# Nanobody edits against a carrier domain-containing protein from *Nocardia terpenica*

Target sequence: MLSRIQLRDIFKVAIRYGVDDSEIGKPLTDDMDLSELGISSLELAEFTVRCEQEAGRELSLDIVMVRRVITVGDLLDLVEEMLVAR

Starting nanobody, numbered sequentially along the chain: QVQLVESGGGLVQSGDSLRLSCTASGRTSILNSVGWYRQAPGKRRELVADIFSNGRINYADSVKGRFTISRDNTKDTVYLQMNSLKPEDTAVYYCNAFSIRGLREYWGKGTQVTVSS

Structure prediction before any mutation:
């Protein structure tokens, strides 16, 4: 379905209006902390919607899972797990 | 598989301290977070504190400044130091861990903490 490279590209697009210009051109690595990047619930929602559009299905994210997401890598891991889950 | 074993609960007086331990065994390298929840009679289970693999720590507002979570990775053990205990802290304290890979949540059996006035 979606690859991790594709997910990372979707994430970059989703966050570019919500982050400082100084962050947009930098490589995103898995260990980057989402809060330190200034990522808000709006950017995460945008990312989720874009992932759903590209995958052609809804992701059923719940609060227990989402609160455990701290880094870029955590977010990408979560979406990957949800895409294989039914 | 991950198993969590709590220890350190007990009966203490208001103002006392207790230290809880949670030791994880099994595939502990996959865990994204380890922490503590508590449930008092008639209440919902609530987060007390957790620590993430990157070192990030969260505390419930009701325990900030009184409780400290820490981790000893050499022992796969997470501690909750509980100072200035109040009767309102009386609850069963559960260790909790989560792995994003596999979407798995793990719970210990819980340890009772009772704070008398």
């Amino acid at each position: 379905m979606l690859s991790r490279i594709q997910l990372r590209d979707i994430f970059k697009v989703a966050i570019r209006y919500g982050v400082d210009d100084s962050e947009i051109g930098k490589p995103l690595t898995d260990d980057m902390d989402l809060s330190e990047l200034g990522i808000s619930s709006l950017e995460l929602a945008e990312f989720t919607v874009r992932c759903e559009q590209e995958a052609g299905r809804e992701l059923s994210l719940d609060i227990v899972m989402v609160r455990r997401v701290i880094t870029v890598g955590d977010l990408l891991d979560l979406v990957e797990e949800m895409l294989v889950a039914r | 598989q991950v198993q969590l074993v709590e220890s350190g609960g007990g009966l203490v007086q208001s103002g006392d301290s207790l230290r809880l331990s949670c030791t994880a065994s099994g595939r502990t390298s996959i865990l994204n977070s380890v922490g503590w929840y508590r449930q008092a009679p008639g209440k919902r289970r609530e987060l007390v504190a957790d620590i993430f693999s990157n070192g990030r720590i969260n505390y419930a507002d009701s325990v900030k400044g009184r409780f400290t979570i820490s981790r000893d990775n050499t022992k796969d053990t997470v501690y909750l130091q509980m100072n200035s205990l109040k009767p309102e802290d009386t609850a069963v304290y559960y260790c909790n861990a989560f792995s994003i890979r596999g979407l798995r949540e793990y719970w210990g059996k819980g340890t009772q903490v009772t704070v008398s006035s």

All structures and outcomes described here come from computation, with no affinity measured.

## Ser33→Phe and Gly102→Ile

Ser33→Phe in CDR1 and Gly102→Ile in CDR3 together rank far worse than the parent, initially the starting design. Ser33 only grazes target Arg68, while the Gly102 backbone hydrogen-bonds to target Glu81. The mutant cannot be placed reliably. Either larger side chain might crowd the interface.

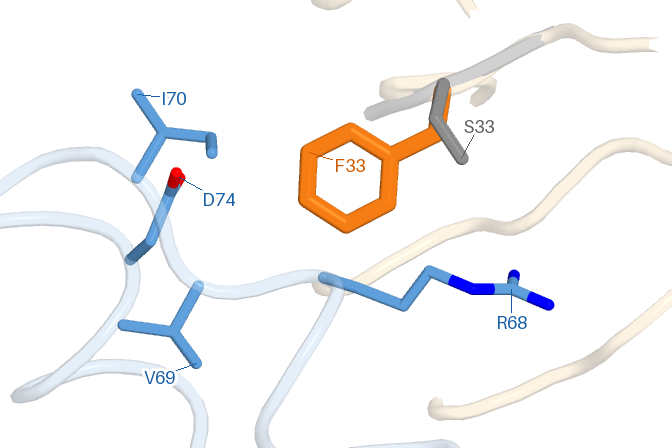
Ser33→Phe on the parent's pose near target Arg68, Ile70 and Asp74, with the old side chain gray, the new one orange and target residues blue. Throughout, dashed lines are the polar contacts of just the one model drawn; a bond that most other predictions lack is treated as absent in the text.

## Phe98→Trp

Phe98→Trp in CDR3 is expected to hurt. The parent's ring lies against Met65 and Arg68 on a target helix, whereas the mutant has no dependable pose. Tryptophan is also aromatic, but its double ring may be too large here.

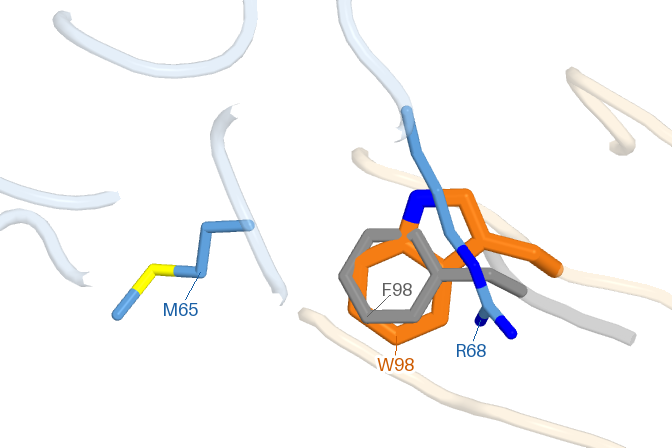
Phe98→Trp beside target Met65 and Arg68.

## Asp50→Tyr

Asp50→Tyr in CDR2 is computed to be strongly unfavorable. Asp50 forms a salt bridge with target Arg67, and with tyrosine the binding mode becomes uncertain. Losing the negative charge, adding bulk, or both could be responsible.

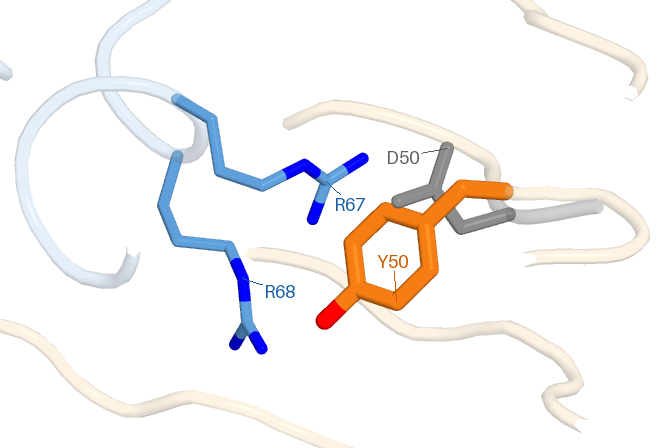
Asp50→Tyr overlaid on the parent's pose near target Arg67 and Arg68.

## Asn58→Gln

Asn58→Gln in CDR2 is superior by the score. Asparagine makes no lasting contact, whereas glutamine hydrogen-bonds to target Arg67. Its extra methylene probably brings the amide within reach of the arginine. This mutant becomes the parent.

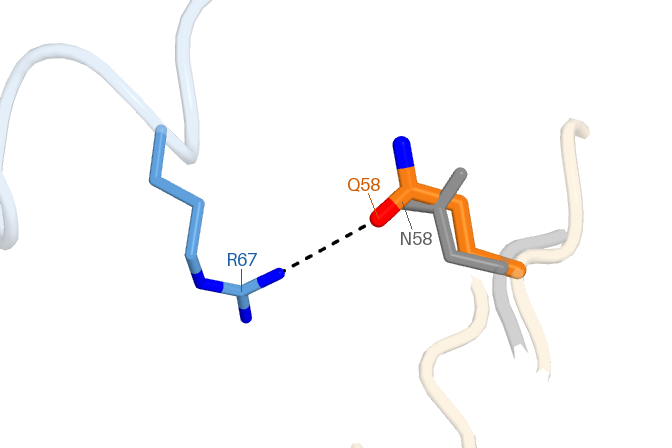
Asn58→Gln beside target Arg67.

## Phe52→Arg and Asn96→Gln

With Phe52→Arg in CDR2 and Asn96→Gln in CDR3, the nanobody is predicted to bind much more weakly. Phe52 rests on target Arg68 and Ile70, and Asn96 hydrogen-bonds to the same arginine. No reliable pose emerges. A positive charge near target Arg68 could be repelled, though the longer amide may also fit poorly.

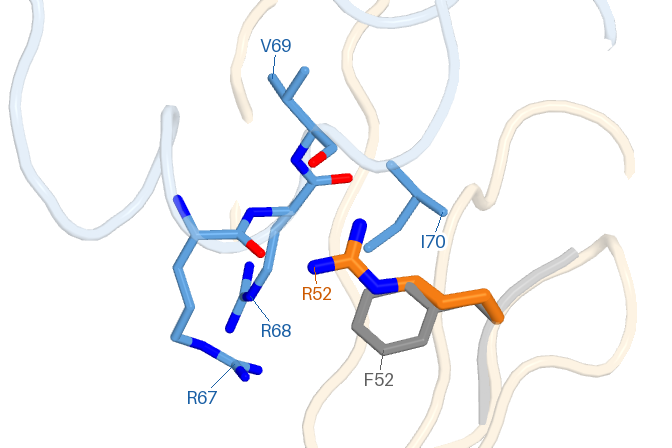
Phe52→Arg overlaid on the parent's pose near target Arg67, Arg68 and Ile70.

## Ser53→Lys and Ser99→Ala

Ser53→Lys in CDR2, paired with Ser99→Ala in CDR3, ranks better. Neither position touches the target consistently before or after, so the contacts do not explain the gain, and neither edit can be singled out. Both are carried into the new parent.

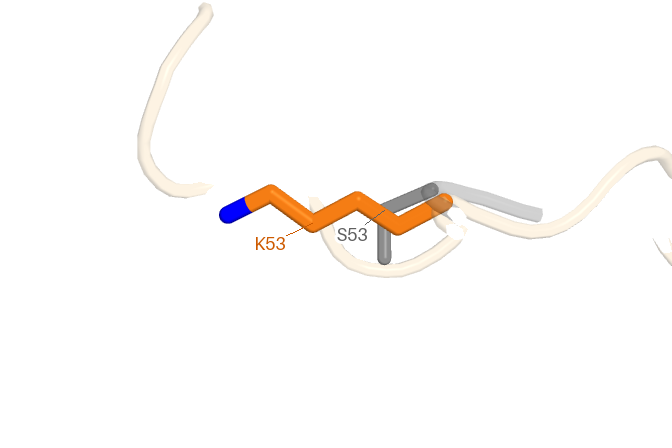
Ser53→Lys, with no target residue near enough to be drawn.

## Phe52→Leu and Phe98→Tyr

Phe52→Leu and Phe98→Tyr together rank about level with the parent, which is retained. Leu52 merely brushes target Arg67, Arg68 and Ile70, loosening the packing that phenylalanine provides. Tyr98 preserves the old ring's contacts with target Val64, Met65 and Arg68.

Elsewhere, binder Asn32 and Ser33 engage target Arg68, and binder Lys53 meets target Ile70. Binder Asn54 loses target Asp33 and Thr71, and framework Tyr37 loses its hydrogen bond to target Arg67. These gains and losses may cancel.

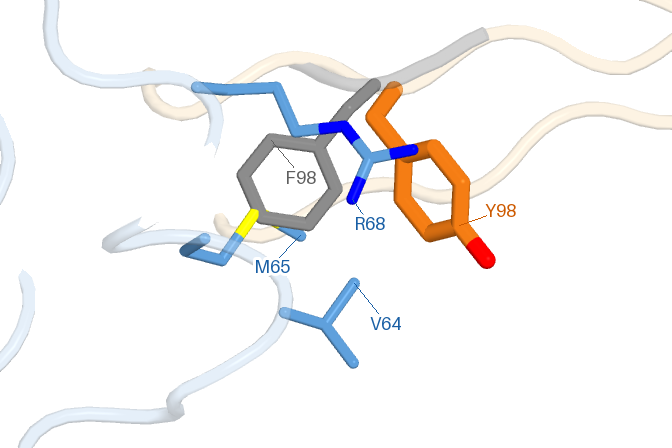
Phe98→Tyr beside target Val64, Met65 and Arg68.

## Ser33→Thr and Asn54→Ser

Ser33→Thr with Asn54→Ser in CDR2 is inferior by the score. Threonine, like serine, only skims target Arg68. Asn54 hydrogen-bonds to target Asp33 and lies against Thr71, but Ser54 just grazes target Ile70. Binder Asn32 also loses its hydrogen bond to target Asp74. Shorter reach at 54 is a plausible cause, although it is not isolated.

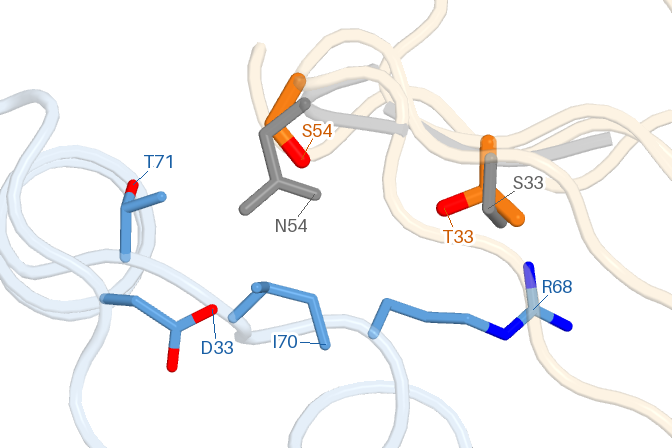
Asn54→Ser and Ser33→Thr near target Asp33, Arg68, Ile70 and Thr71.

## Phe98→Asp

Phe98→Asp is expected to hurt severely. The ring that covers target Val64, Met65 and Arg68 is gone, and the pose becomes uncertain. Although aspartate could in principle pair with the arginine, this largely nonpolar patch seems to need a broad packing surface instead.

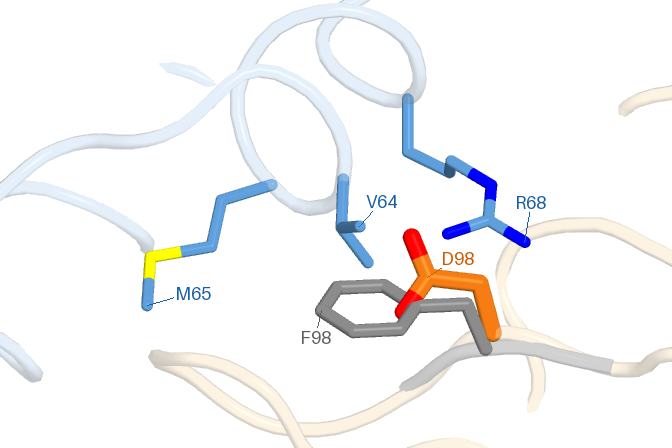
Phe98→Asp overlaid on the parent's pose near target Val64, Met65 and Arg68.

## Phe52→Leu and Ile100→Trp

Combining Phe52→Leu with Ile100→Trp in CDR3 is computed to be highly unfavorable, and yields no trustworthy pose. In the parent, Phe52 covers target Arg68 and Ile70, while Ile100 fits against Asp74, Asp77 and Leu78 on a target helix. Since Leu52 is tolerated alongside Tyr98, tryptophan's bulk is the likelier problem, though the backgrounds differ.

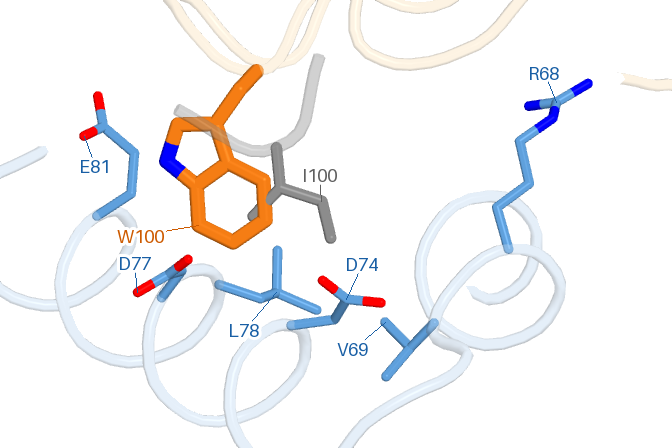
Ile100→Trp among target Arg68, Val69, Asp74, Asp77, Leu78 and Glu81.

## Asn54→Leu and Arg101→Leu

The mutant carrying Asn54→Leu and the CDR3 edit Arg101→Leu ranks much worse, and its placement is unresolved. Asn54 contacts target Asp33 and Thr71. Arg101, despite lying near the like-charged target Arg4, forms salt bridges with target Asp77, Glu80 and Glu81. Leucine offers no charge to this acidic cluster, which may explain the loss.

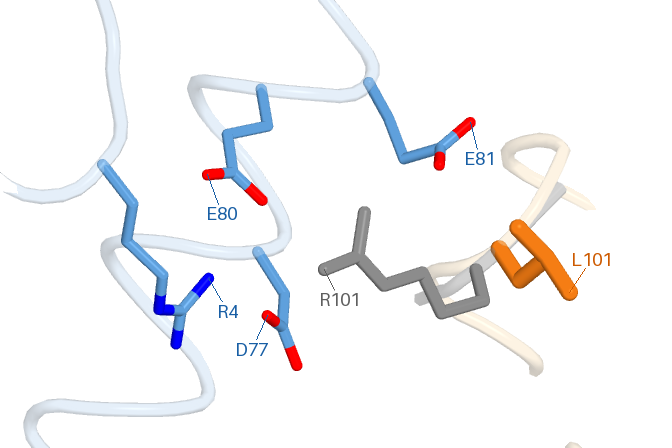
Arg101→Leu near target Arg4, Asp77, Glu80 and Glu81.

## Asn54→Leu and Phe98→Tyr

Asn54→Leu together with Phe98→Tyr is predicted to bind more tightly, and this mutant becomes the parent. Leu54 trades the hydrogen bond to target Asp33 for packing across target Asp33, Ile70 and Thr71. Tyr98 still covers target Val64, Met65 and Arg68.

Binder Asn32 gains packing and Ser33 a hydrogen bond with target Arg68, and binder Lys53 settles against target Ile70. Binder Tyr37 and Asn96 give up hydrogen bonds to target Arg67 and Arg68 respectively, and binder Arg101 stops packing against target Glu81.

The same gains appear in the earlier Tyr98 mutant, hinting that tyrosine promotes them, but neither edit is tested alone. Leu54's acceptability here also points to Arg101→Leu as the main liability in the preceding mutant.

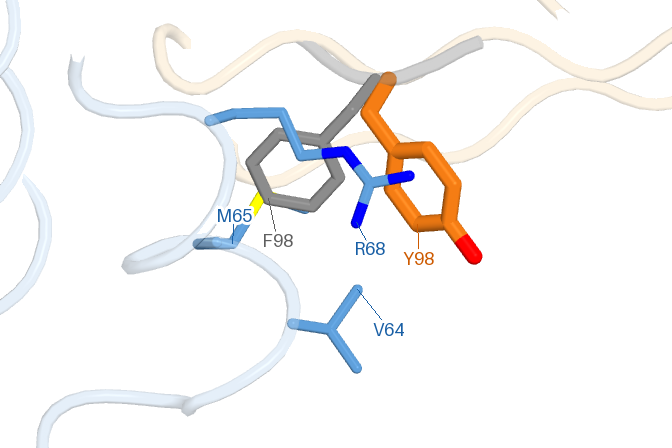
Phe98→Tyr against target Val64, Met65 and Arg68.

## Ser33→Ile and Leu54→Ser

Ser33→Ile plus Leu54→Ser is markedly inferior by the score, with no credible pose. Isoleucine lacks the hydroxyl that can bond to target Arg68, and serine is probably too short to span target Asp33, Ile70 and Thr71. Either loss could matter.

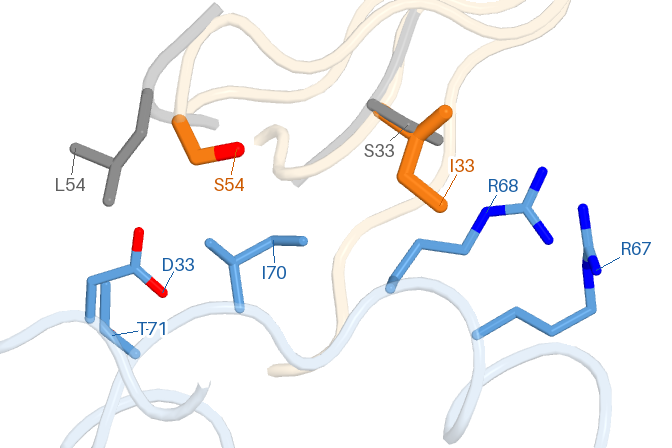
Leu54→Ser and Ser33→Ile overlaid on the parent's pose near target Asp33, Arg68, Ile70 and Thr71.

## Asp50→Asn and Phe52→Ala

Asp50→Asn and Phe52→Ala are jointly expected to hurt greatly. In this parent, Asp50's salt bridge is with target Arg68, and Phe52 lies on that arginine and target Ile70. The mutant cannot be positioned with confidence, perhaps because the arginine loses both a countercharge and a packing partner.

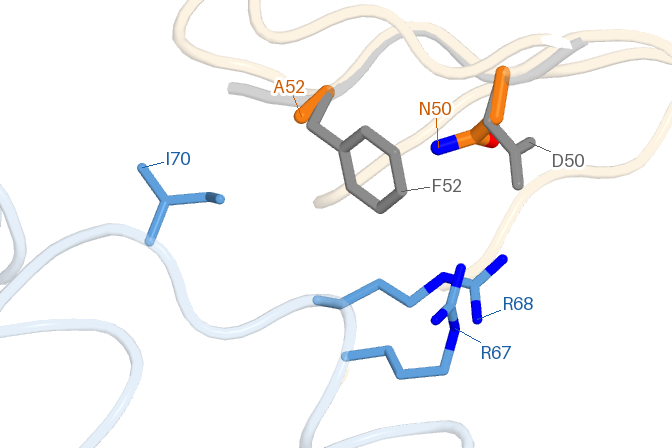
Phe52→Ala and Asp50→Asn overlaid on the parent's pose near target Arg67, Arg68 and Ile70.

## Phe52→Asp

On its own, Phe52→Asp ranks far worse. Aspartate keeps contact with target Ile70 but not with target Arg68. That arginine also loses its packing with binder Asn32, hydrogen bond with Ser33 and salt bridge with Asp50. It gains a salt bridge with binder Glu105 and a backbone hydrogen bond with Asn32, apparently poor compensation. The ring may help hold it in place.

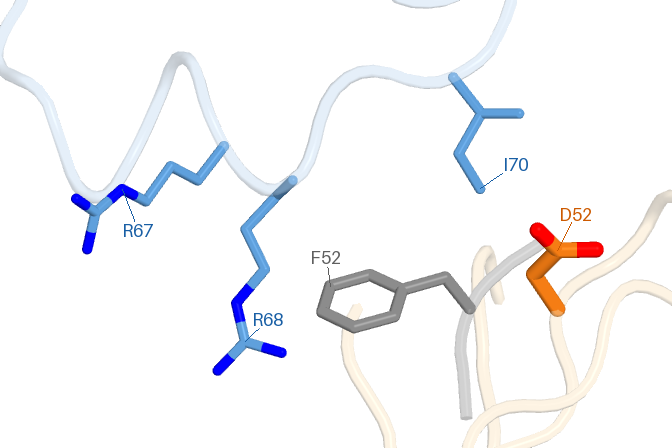
Phe52→Asp near target Arg67, Arg68 and Ile70.

## Tyr98→Leu

Tyr98→Leu is predicted to bind far more weakly, even though leucine still touches target Val64, Met65 and Arg68. Binder Asn32 and Ile100 lose their packing on target Arg68, and binder Leu54 leaves target Asp33. In exchange, binder Tyr37 hydrogen-bonds to target Arg68 and binder Leu103 meets target Met65. Taken with the tryptophan and aspartate results, this suggests that a single flat ring fits best.

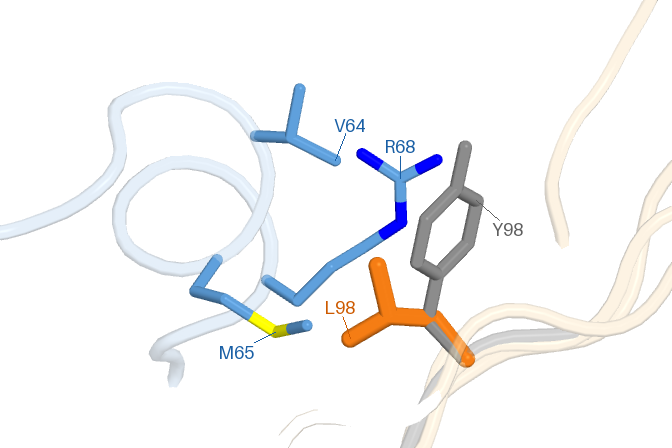
Tyr98→Leu beside target Val64, Met65 and Arg68.

## Gly102→Pro

Gly102→Pro is computed to be very unfavorable. The backbone hydrogen bond to target Glu81 gives way to a glancing contact, consistent with proline's lack of an amide hydrogen and its restricted geometry. Target Arg68 also loses its parental contacts with binder Asn32, Ser33 and Asp50. New hydrogen bonds from binder Asn32, Tyr37 and Arg56 to target Arg67 or Arg68 do not appear to make up for this.

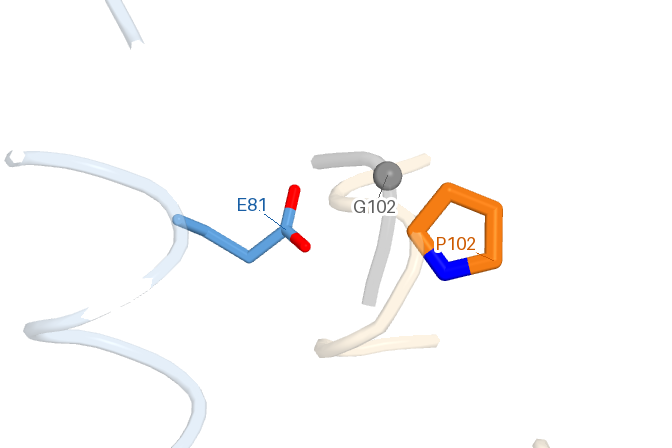
Gly102→Pro beside target Glu81.

## Leu103→Lys

Leu103→Lys in CDR3 is greatly inferior by the score. Leucine nestles against target Glu81 and Met82, while the lysine mutant has no reliable pose. Despite the neighboring acid, this position seems to call for nonpolar packing.

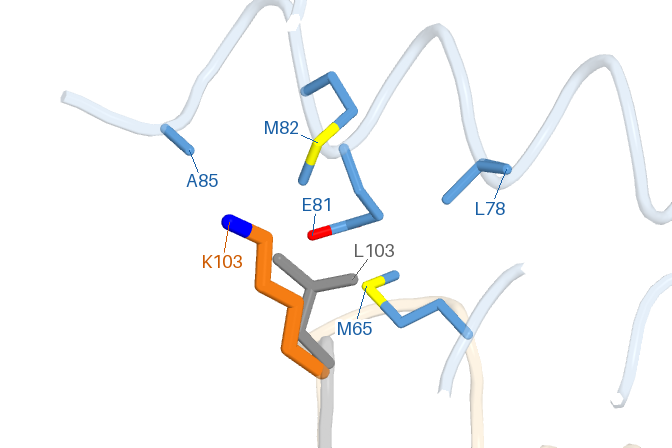
Leu103→Lys near target Met65, Leu78, Glu81, Met82 and Ala85.

## Lys53→Arg and Leu54→Tyr

Lys53→Arg with Leu54→Tyr ranks much worse. Lys53 packs against target Ile70 and Asp74 and forms a salt bridge with the latter, whereas arginine pairs with target Asp77. Tyr54 keeps target Thr71 but exchanges Asp33 and Ile70 for Asp30 and Asp31. Target Arg68 loses binder Asn32, Ser33 and Asp50 as partners and gains Glu105. The larger side chains may shift the binder, though their effects cannot be separated.

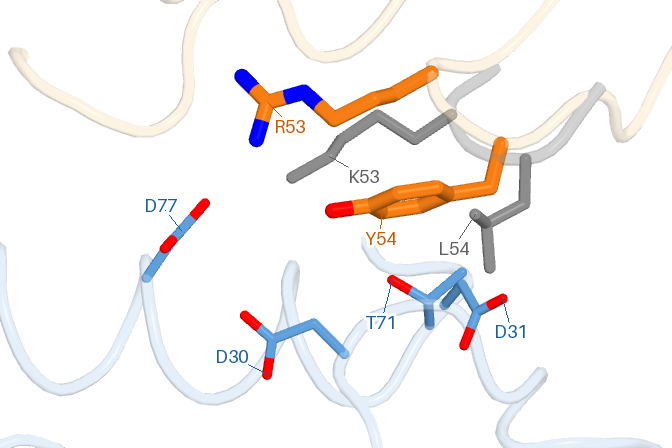
Leu54→Tyr and Lys53→Arg near target Asp30, Asp31, Thr71 and Asp77, with the parent laid onto the mutant's pose.

## What this target wants from a binder

The best design carries Ser53→Lys, Asn54→Leu, Asn58→Gln, Phe98→Tyr and Ser99→Ala. It ranks far better than the start, and its predicted interface is moderately confident.

Final sequence: QVQLVESGGGLVQSGDSLRLSCTASGRTSILNSVGWYRQAPGKRRELVADIFKLGRIQYADSVKGRFTISRDNTKDTVYLQMNSLKPEDTAVYYCNAYAIRGLREYWGKGTQVTVSS

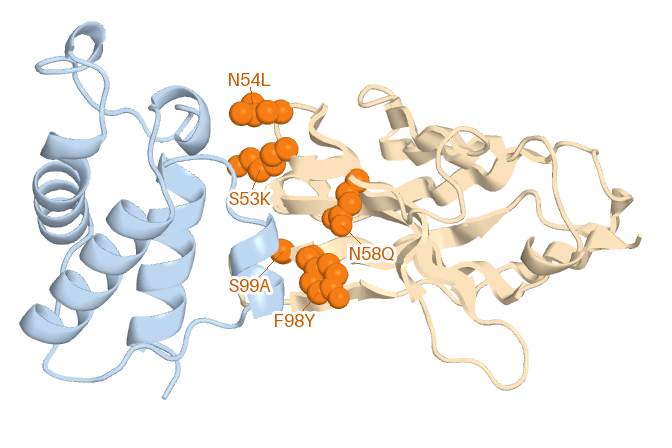
The final complex, with the target pale blue, the binder pale orange and side chains that differ from the start as orange spheres.

The predictions favor surrounding target Arg68 with complementary binder residues: an acid at 50, a small hydroxyl at 33, and single aromatic rings at 52 and 98, the latter also covering target Val64 and Met65. Leucine at 52 is tolerated only in the mutant that also has Tyr98.

In CDR2, they favor glutamine at 58 to reach target Arg67, leucine at 54 against target Ile70 and Thr71, and lysine at 53 beside target Asp74. Binder Arg56, which bonds to target Asp33 and Ser35, and Asn32, which bonds to target Asp74, contribute contacts but are never varied.

Along the target's acidic helix, the favored CDR3 has a medium-sized nonpolar residue at 100, a positive charge at 101 for target Asp77, glycine at 102 for the backbone bond to target Glu81, and leucine at 103 against target Met82.

The predictions disfavor aspartate at 52 or 98, tryptophan or leucine at 98, tyrosine at 50, proline at 102 and lysine at 103. Paired edits argue more tentatively against bulk at 33 or 100, serine or tyrosine at 54, and removing the charge at 101.